The target is an SMI1/KNR4 family (SUKH-1) protein from Chishuiella changwenlii, or possibly one domain of it. Its site spans helices, strands and loops, mixing acidic side chains with aromatic and other hydrophobic ones.

Target sequence: MNILQDLEEEFGFVYPEIYKQLYHHKMLDWGETSLNWIGKTFPKLQENPPFLLYSYDFELINPKDILESIKELKTDAENGEIKLDYKYIPFGKTAGGDLYVFQIDLEINNDIPIVFLPHDEDSAEILAKNLQDFTFRQLLESLTEIDEYSTFYNQDEKQLKANLIAQLKTHESYLKPHWIGILKEIYSKDIFKYSYDLPNGSKEEGEGLLTFNELDSLLEKEIGFNNLNESYQFRP

The binder is a 114-residue nanobody, whose binding loops are called CDR1, CDR2 and CDR3.

Starting design: QVQLVESGGGLVQAGGSLRLSCAASGSISRARVMGWYRQAPGKQRELVAAIKRSGKINYADSVKGRFTLSRDNAKNTVYLQMNSLKPEDTAVYYCNVIKNGDYWGQGTQVTVSS

The two are predicted to dock like this:
Amino acid sequence: MNILQDLEEEFGFVYPEIYKQLYHHKMLDWGETSLNWIGKTFPKLQENPPFLLYSYDFELINPKDILESIKELKTDAENGEIKLDYKYIPFGKTAGGDLYVFQIDLEINNDIPIVFLPHDEDSAEILAKNLQDFTFRQLLESLTEIDEYSTFYNQDEKQLKANLIAQLKTHESYLKPHWIGILKEIYSKDIFKYSYDLPNGSKEEGEGLLTFNELDSLLEKEIGFNNLNESYQFRP
Amino acid sequence: QVQLVESGGGLVQAGGSLRLSCAASGSISRARVMGWYRQAPGKQRELVAAIKRSGKINYADSVKGRFTLSRDNAKNTVYLQMNSLKPEDTAVYYCNVIKNGDYWGQGTQVTVSS
Repeated sequence: MNILQDLEEEFGFVYPEIYKQLYHHKMLDWGETSLNWIGKTFPKLQENPPFLLYSYDFELINPKDILESIKELKTDAENGEIKLDYKYIPFGKTAGGDLYVFQIDLEINNDIPIVFLPHDEDSAEILAKNLQDFTFRQLLESLTEIDEYSTFYNQDEKQLKANLIAQLKTHESYLKPHWIGILKEIYSKDIFKYSYDLPNGSKEEGEGLLTFNELDSLLEKEIGFNNLNESYQFRP
Repeated sequence: QVQLVESGGGLVQAGGSLRLSCAASGSISRARVMGWYRQAPGKQRELVAAIKRSGKINYADSVKGRFTLSRDNAKNTVYLQMNSLKPEDTAVYYCNVIKNGDYWGQGTQVTVSS
């Protein structure tokens, strides 16, 4: 579509095919993101969730807003200047103003890494070797701690299951078939409490559909690569 | 790769206050748990206070009401405000971050005289 082509031409890169397919299938449209988004727009999206609607601390940047996001990133004087060597194309953000970006200067064998850019830190973190792996990671990370204030939980476990199943259905074309099986199995569980060790041998509690240990094992096995979870300084 | 540096320790009289700071280099965004531990000579390291990604804070019973864990607006510094200090609080205090691994600072000494 024209917006993606315009960005590719202006910044001299090619989006990954999976992102273009998401755009073509209208998965990259969370609708109007006004102050009343929760009340007006979100309910209309719930039955056919667009890209990562039900995920932890992720908000899609609609393609029409990407150019403005690039301008803000480059001129944000409060966080310092970004090093000129890095070429970031935003596609998502957190409520706090952090960015999820394609780092196009690190492309290897048609894989463009997904990187997290904190608004208040100097270090970026590599989250996945490409968008497909990031999608799986984000879906899993969203399940490790599900509390009463999670937007997709809404204090109704039956509705949570319906939401997760609906999201899997709209996302399955972009996931490996094996991953669909993994997600279905996880979604079949009731929310459960689990414990994990703190460094002094005491315990902390989590509550969700996936433990941190299970998450770590799945990420290593399914999306592991040399730079996974590495940090680097992106601000002078 | 997260590096943690504690500061703010020292000698203080019983009833006094200290504020410990934990400065991080590297990304502590997306940390699962951040917190403070302490170790007195000859004893095992014990939890003092920890904050989860959700914002929920857990305090050791021995410090509830006296210590307050908080984060700086910049999110790269964690504080432990220590009020009404007792000789029993004497220890080396360590900052800890749990993310995709377990990261520790080198510790800062707190000594509370009677």

Numbering runs sequentially along each chain and follows no antibody scheme. All structures and binding effects here are computed, not measured. Each mutant is made from, and compared with, the best design so far, called the working design. Substitutions are always in the binder.

Judge the p.Arg32Tyr, p.Val33Ile, p.Asn100Ile mutant: does binding drop?

Prediction: Yes, it drops sharply. In the starting design, CDR1's Arg32 pairs with target Asp216 and lies against Phe212, Val33 meets target Tyr196 and Leu198, and CDR3's Asn100 meets target Asn229. The mutant has no reliable modelled position. Tyrosine cannot keep the salt bridge, a plausible but untested cause.

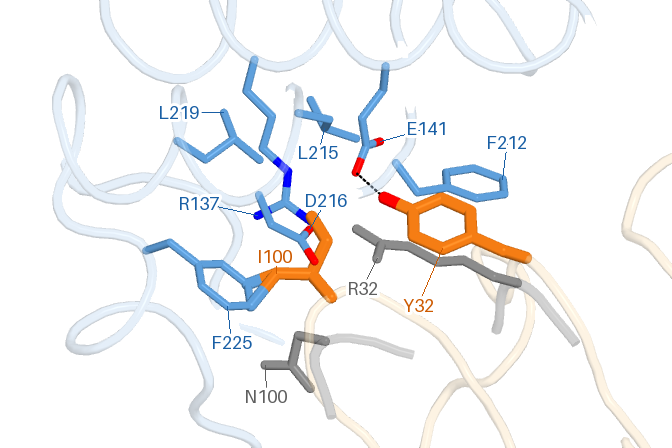
p.Asn100Ile and p.Arg32Tyr near target Phe212, Asp216 and Phe225, with old side chains gray, new ones orange and target residues blue. Dashes in these pictures mark polar contacts in a single prediction; a bond that most other predictions lack is treated as absent in the text.

Do p.Ser27Gly, p.Arg30Tyr and p.Asn100Gln give the target a stronger partner?

Prediction: Yes, a stronger one. In CDR1, Arg30 pairs with target Glu141 but sits near the like-charged Arg137. Tyr30 instead nestles among target Tyr56, Tyr100, Leu127, Arg137 and Glu141 and hydrogen-bonds to Gln138, while binder Arg53 takes over the salt bridge. Binder positions 27 to 29 lose their hydrogen bonds to target Glu121, and Gln100 reaches target Phe225. A neutral ring plausibly suits this mixed pocket, though credit cannot be divided. All three substitutions carry forward.

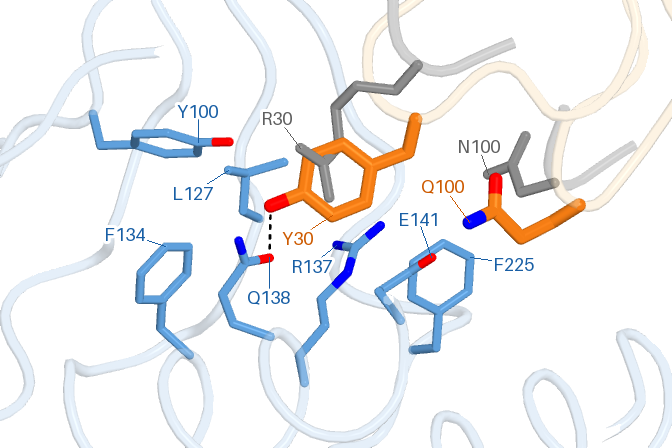
p.Arg30Tyr and p.Asn100Gln with target Tyr100, Arg137, Gln138, Glu141 and Phe225.

Could p.Gly27Asn weaken the interaction?

Prediction: Yes, it likely weakens it greatly. Gly27 only grazes target Ser123 and Glu125, whereas asparagine hydrogen-bonds to Glu125 and contacts Phe116. However, binder Tyr30 loses target Tyr56, and binder Lys52 loses its salt bridge to target Glu204. The local gain may come at the price of shifting the binder.

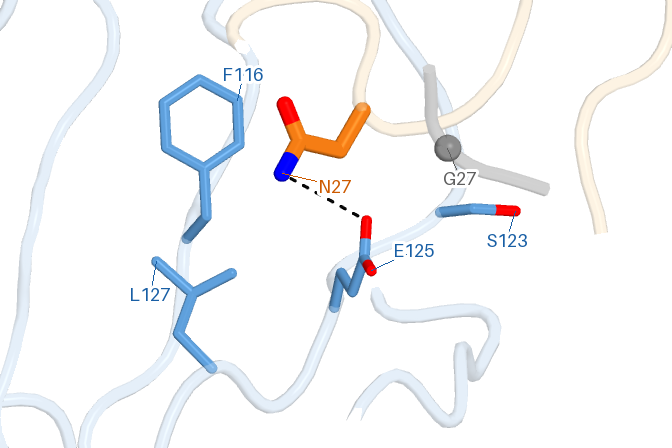
p.Gly27Asn beside target Phe116, Ser123 and Glu125.

What is the expected effect of p.Asp102Ala?

Prediction: Much weaker binding. Asp102 in CDR3 rests on target Pro199, and with alanine no dependable complex emerges. That contact does not explain so large a loss; perhaps a polar side chain helps shape the loop.

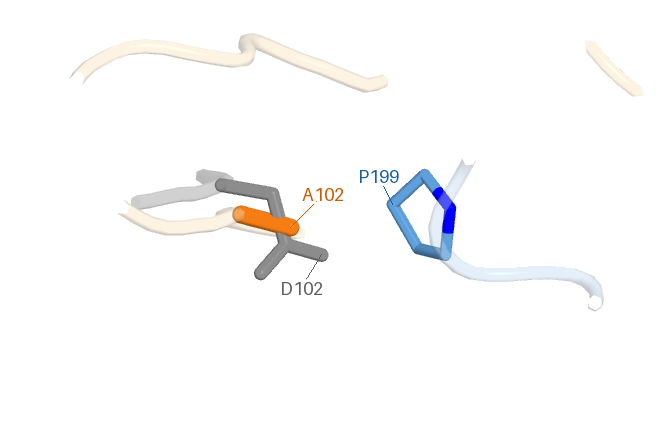
p.Asp102Ala beside target Pro199.

Judge p.Arg32Tyr with p.Lys56Arg and p.Ile98Pro: does binding fall?

Prediction: Yes, steeply, and the docking becomes uncertain. CDR2's Lys56 only brushes target Asp147, but Arg32 holds target Asp216 and CDR3's Ile98 rests on target Pro199. Losing the salt bridge or constraining CDR3 with proline could each be responsible.

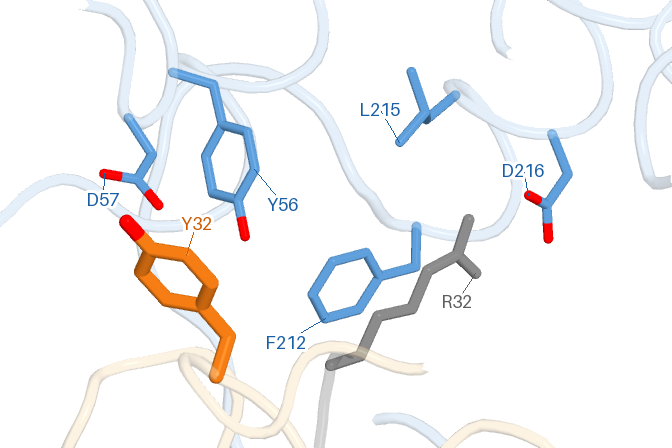
An overlay showing p.Arg32Tyr near target Phe212, Leu215 and Asp216.

Does the target get a stronger partner from p.Ile28Asp with p.Tyr30His?

Prediction: No, a far weaker one. Ile28 hardly reaches target Glu125, while Asp28 puts a negative charge near target Glu121. His30 keeps only target Tyr56 from the tyrosine's broad set of neighbours. Repulsion and a poorly filled pocket may both contribute.

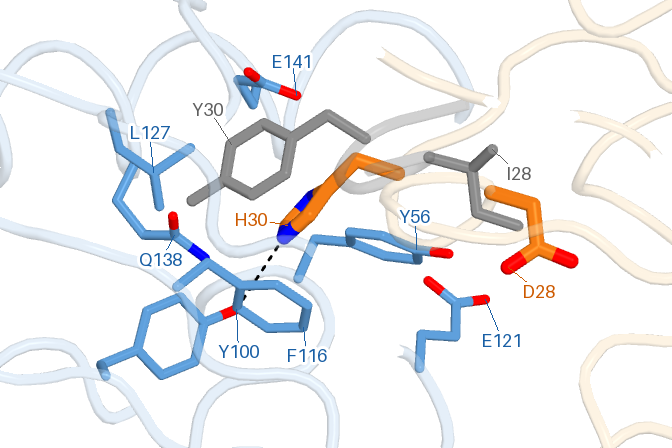
p.Tyr30His and p.Ile28Asp among target Tyr56, Glu121, Leu127 and Gln138.

Could p.Ser29Leu, p.Tyr30Ile and p.Asn96Ala loosen the complex?

Prediction: Yes, severely, leaving no trustworthy binding arrangement. Ser29 contacts target Phe116 and hydrogen-bonds to Glu125, Tyr30 hydrogen-bonds to target Gln138, and CDR3's Asn96 skims target Pro199. None of the new side chains can hydrogen-bond, and isoleucine lacks the ring's reach, which may explain the loss.

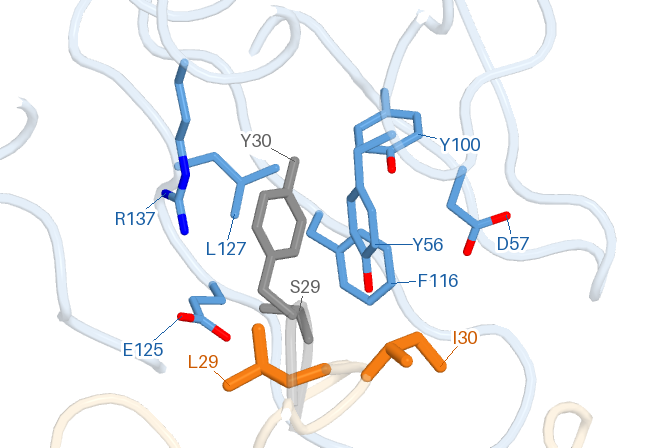
An overlay showing p.Tyr30Ile and p.Ser29Leu near target Tyr56, Phe116, Glu125 and Leu127.

In short, what should p.Ser29Glu, p.Ser54Gly and p.Lys99Tyr do to binding?

Prediction: Diminish it greatly, with no settled placement. Ser29 and CDR3's Lys99 both engage target Glu125, while CDR2's Ser54 contacts target Asp147 and bonds through its backbone to Glu145. Adding an acid and removing a base beside Glu125 is probably unfavorable, and glycine may loosen CDR2.

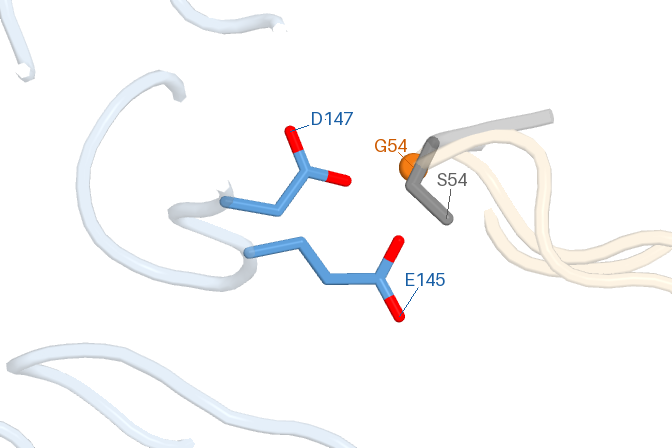
An overlay showing p.Ser54Gly beside target Glu145 and Asp147.

Judge the p.Gly26Asn, p.Arg32Lys mutant: does binding decline?

Prediction: Yes, markedly, and its position is unresolved. Gly26 in CDR1 scarcely meets target Ser123. Lysine keeps Arg32's charge but lacks the flat guanidinium group that may suit target Phe212 and Asp216. Alternatively, the loop may need glycine's flexibility.

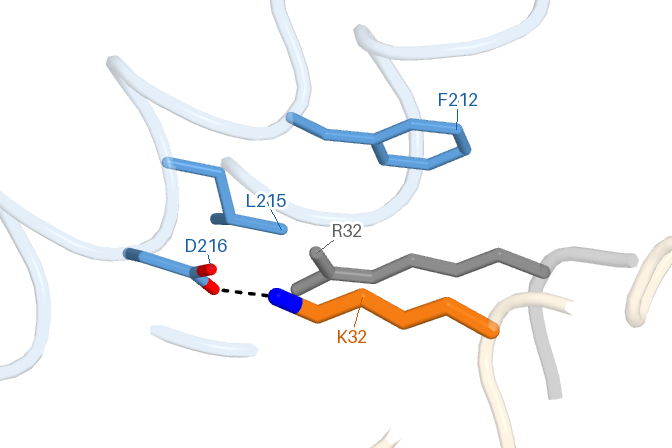
p.Arg32Lys near target Phe212, Leu215 and Asp216.

Would p.Gly27Lys, p.Arg53Met and p.Ile98Trp make a stronger partner?

Prediction: No, a much weaker one, without a credible docked structure. Arg53 in CDR2 lies against target Tyr56 and pairs with Glu141, which methionine cannot do. Lysine adds bulk where Gly27 skirts target Ser123, as does tryptophan where Ile98 meets target Pro199. Any of these could be at fault.

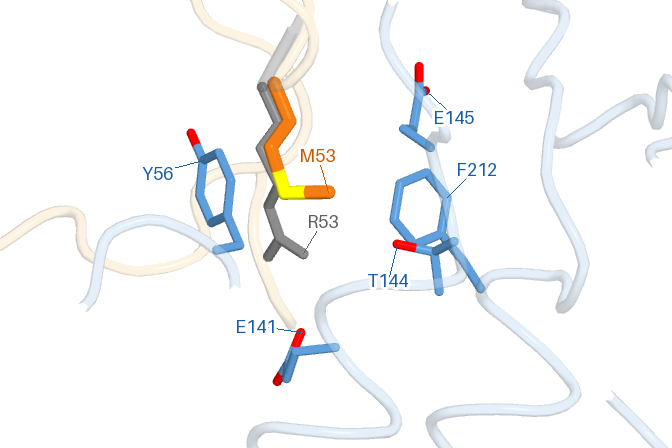
p.Arg53Met near target Tyr56, Glu141 and Thr144.

Might p.Gly26Met, p.Arg53Lys and p.Ile98Ala weaken the interaction?

Prediction: Yes, substantially, and the model cannot place the mutant reliably. Lysine could in principle pair with target Glu141 as Arg53 does, but it is shorter. Alanine offers target Pro199 less surface than Ile98, and methionine replaces the lightly contacting Gly26. Their effects cannot be separated.

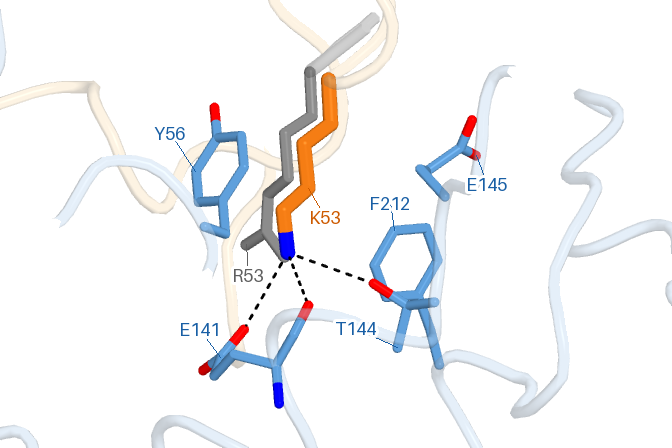
p.Arg53Lys near target Tyr56, Glu141 and Glu145.

How is p.Lys52His expected to affect binding?

Prediction: It should diminish it greatly. Lys52 in CDR2 pairs with target Glu204 and hydrogen-bonds to the backbone of Glu205. The mutant finds no convincing fit, probably because histidine, shorter and mostly neutral, serves this acidic patch poorly.

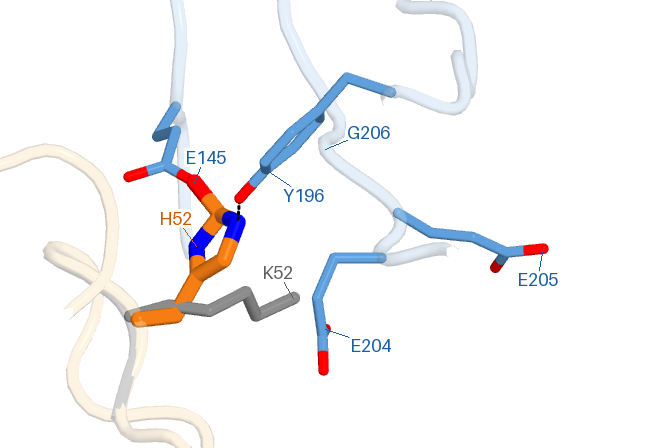
p.Lys52His near target Glu145, Glu204 and Glu205.

Judge the p.Ile98Leu mutant: does binding drop?

Prediction: No, it climbs. Ile98 rests on target Pro199, whereas leucine lightly touches target Tyr196 and Asp197. Binder Asn96 now settles against Pro199, and Lys52 loses its salt bridge to target Glu204. These contacts do not clearly explain the gain, though leucine's different branching may let CDR3 sit more comfortably. Leu98 joins the working design.

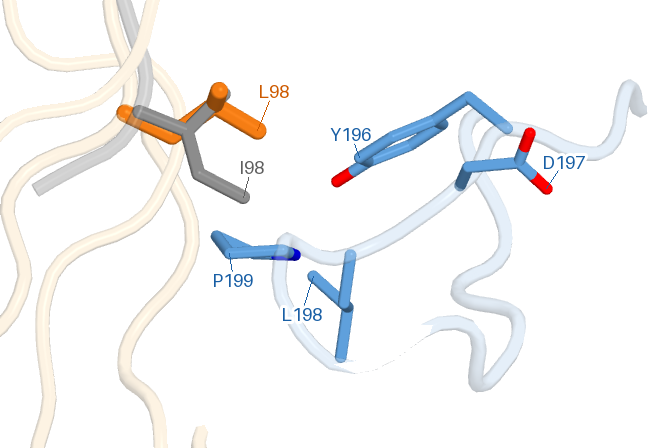
p.Ile98Leu beside target Tyr196, Asp197 and Pro199.

Does p.Ile28Lys give the target a stronger partner?

Prediction: No, a far weaker one, with no well-defined complex. Ile28 has no consistent target contact in the working design, so lost contacts offer no explanation. Its hydrophobic side chain may instead support the shape of CDR1.

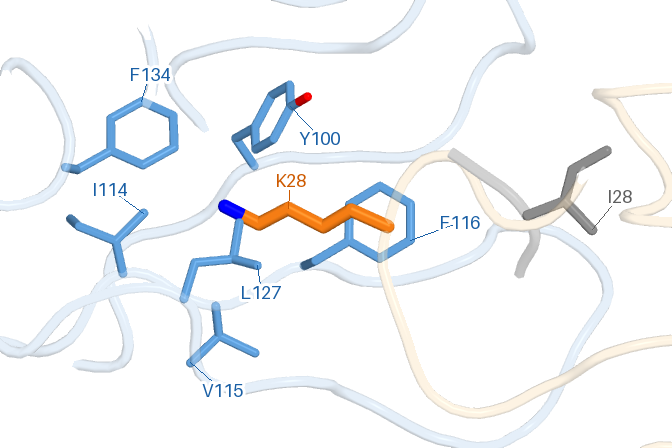
An overlay showing p.Ile28Lys with target Tyr100, Phe116 and Leu127.

Could p.Ser29Ala, p.Arg32Gly and p.Tyr103Leu weaken binding?

Prediction: Yes, heavily, and the docking is indeterminate. Ser29 now hydrogen-bonds to target Asp57 and, through a backbone bond, Tyr56, while CDR3's Tyr103 just reaches target Glu230. Alanine removes the hydroxyl, and glycine removes all that Arg32's side chain offers target Phe212 and Asp216. Either loss could matter.

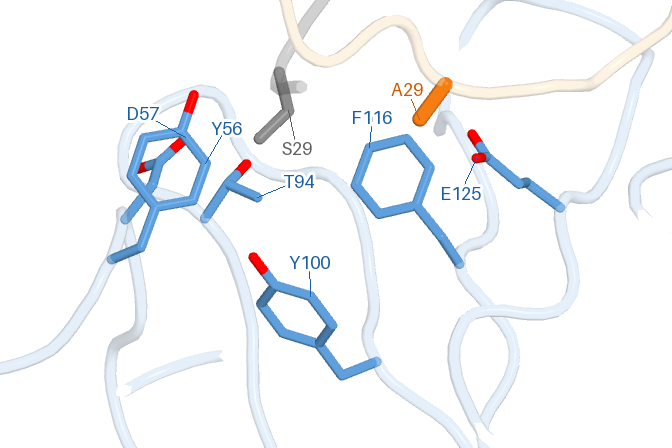
An overlay showing p.Ser29Ala near target Tyr56, Asp57 and Phe116.

Briefly, what is expected of p.Ser29Arg with p.Asp102Ser?

Prediction: Enhanced binding. Arg29 turns serine's hydrogen bond with target Asp57 into a salt bridge, keeps Phe116, reaches Leu127 and hydrogen-bonds to target Tyr100 and Glu125. Ser102 stays on target Pro199. Elsewhere, binder Gly26 gains a backbone bond to target Ser231, while binder Gln100 leaves target Phe225. A long, positive side chain plausibly suits this acidic and aromatic patch, but neither substitution is tested alone. Both carry forward.

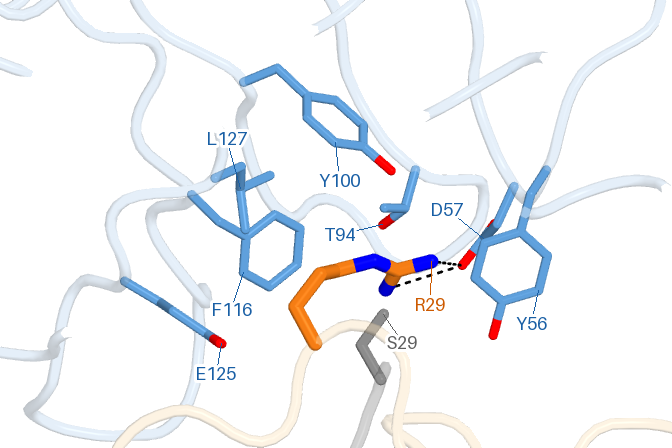
An overlay showing p.Ser29Arg among target Asp57, Tyr100, Phe116 and Glu125.

Judge p.Ile28Lys with p.Ser102Tyr: does binding fall?

Prediction: Yes, sharply. Lys28, like isoleucine, only grazes target Glu121 and Glu125. Tyr102 keeps target Pro199 and adds Leu198 and a bond to Asp197's backbone, while binder Lys52 gains salt bridges to target Glu145 and Glu204. However, binder Tyr30 loses packing against target Gln138, Leu47 leaves target Leu198, and Gln1 loses its bond to target Ser231. Lys28 is suspect given its earlier showing, but tyrosine may contribute.

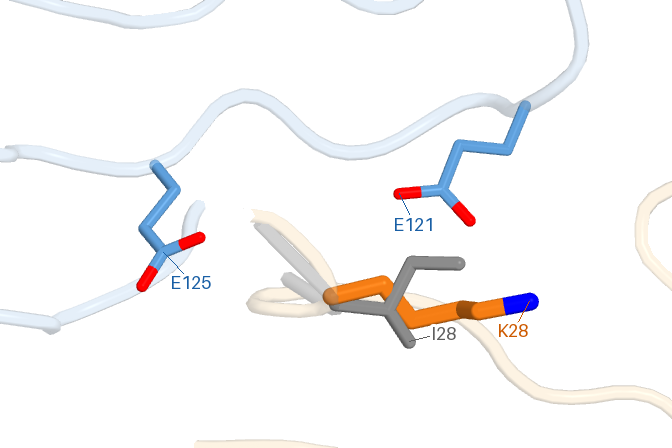
p.Ile28Lys near target Glu121 and Glu125.

The best design overall carries p.Ser27Gly, p.Ser29Arg, p.Arg30Tyr, p.Ile98Leu, p.Asn100Gln and p.Asp102Ser. It is predicted to bind far better than the starting design, with a confidently modelled interface.

Final design: QVQLVESGGGLVQAGGSLRLSCAASGGIRYARVMGWYRQAPGKQRELVAAIKRSGKINYADSVKGRFTLSRDNAKNTVYLQMNSLKPEDTAVYYCNVLKQGSYWGQGTQVTVSS

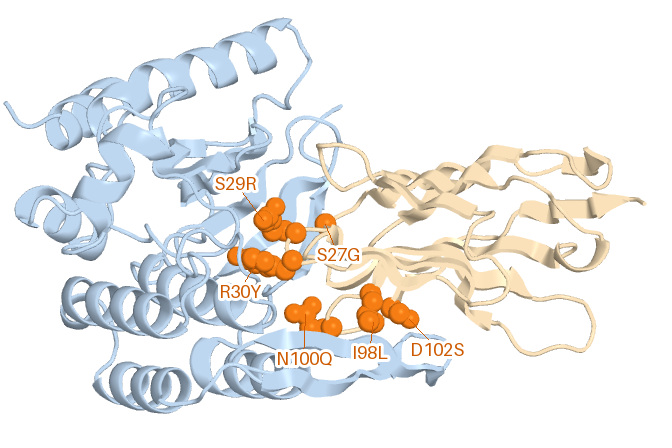
The final complex, with target pale blue, binder pale orange and side chains that differ from the start as orange spheres.

What does this target want from a binder?

The predictions favor long, positive side chains facing its acids: binder Arg29 at target Asp57, Arg32 at Asp216, Lys52 near Glu204, Arg53 at Glu141 and Lys99 at Glu125. Of these, only Lys52 is tested by itself. Beside target Arg137 and Gln138, they favor a neutral aromatic that can hydrogen-bond, as binder Tyr30 does.

The target's Tyr196, Leu198 and Pro199 take hydrophobic cover from binder Val33 and Leu98, helped by framework Tyr37, Leu47 and Trp104. The predictions also favor glycine at binder position 27, isoleucine at 28 and a small polar residue at 102.

They argue against a charge at binder position 28, added acids near target Glu121 and Glu125, and replacing Tyr30 or the paired basic residues, although much of this evidence comes from combined substitutions. Extra local contacts do not ensure better predicted binding when others are lost elsewhere.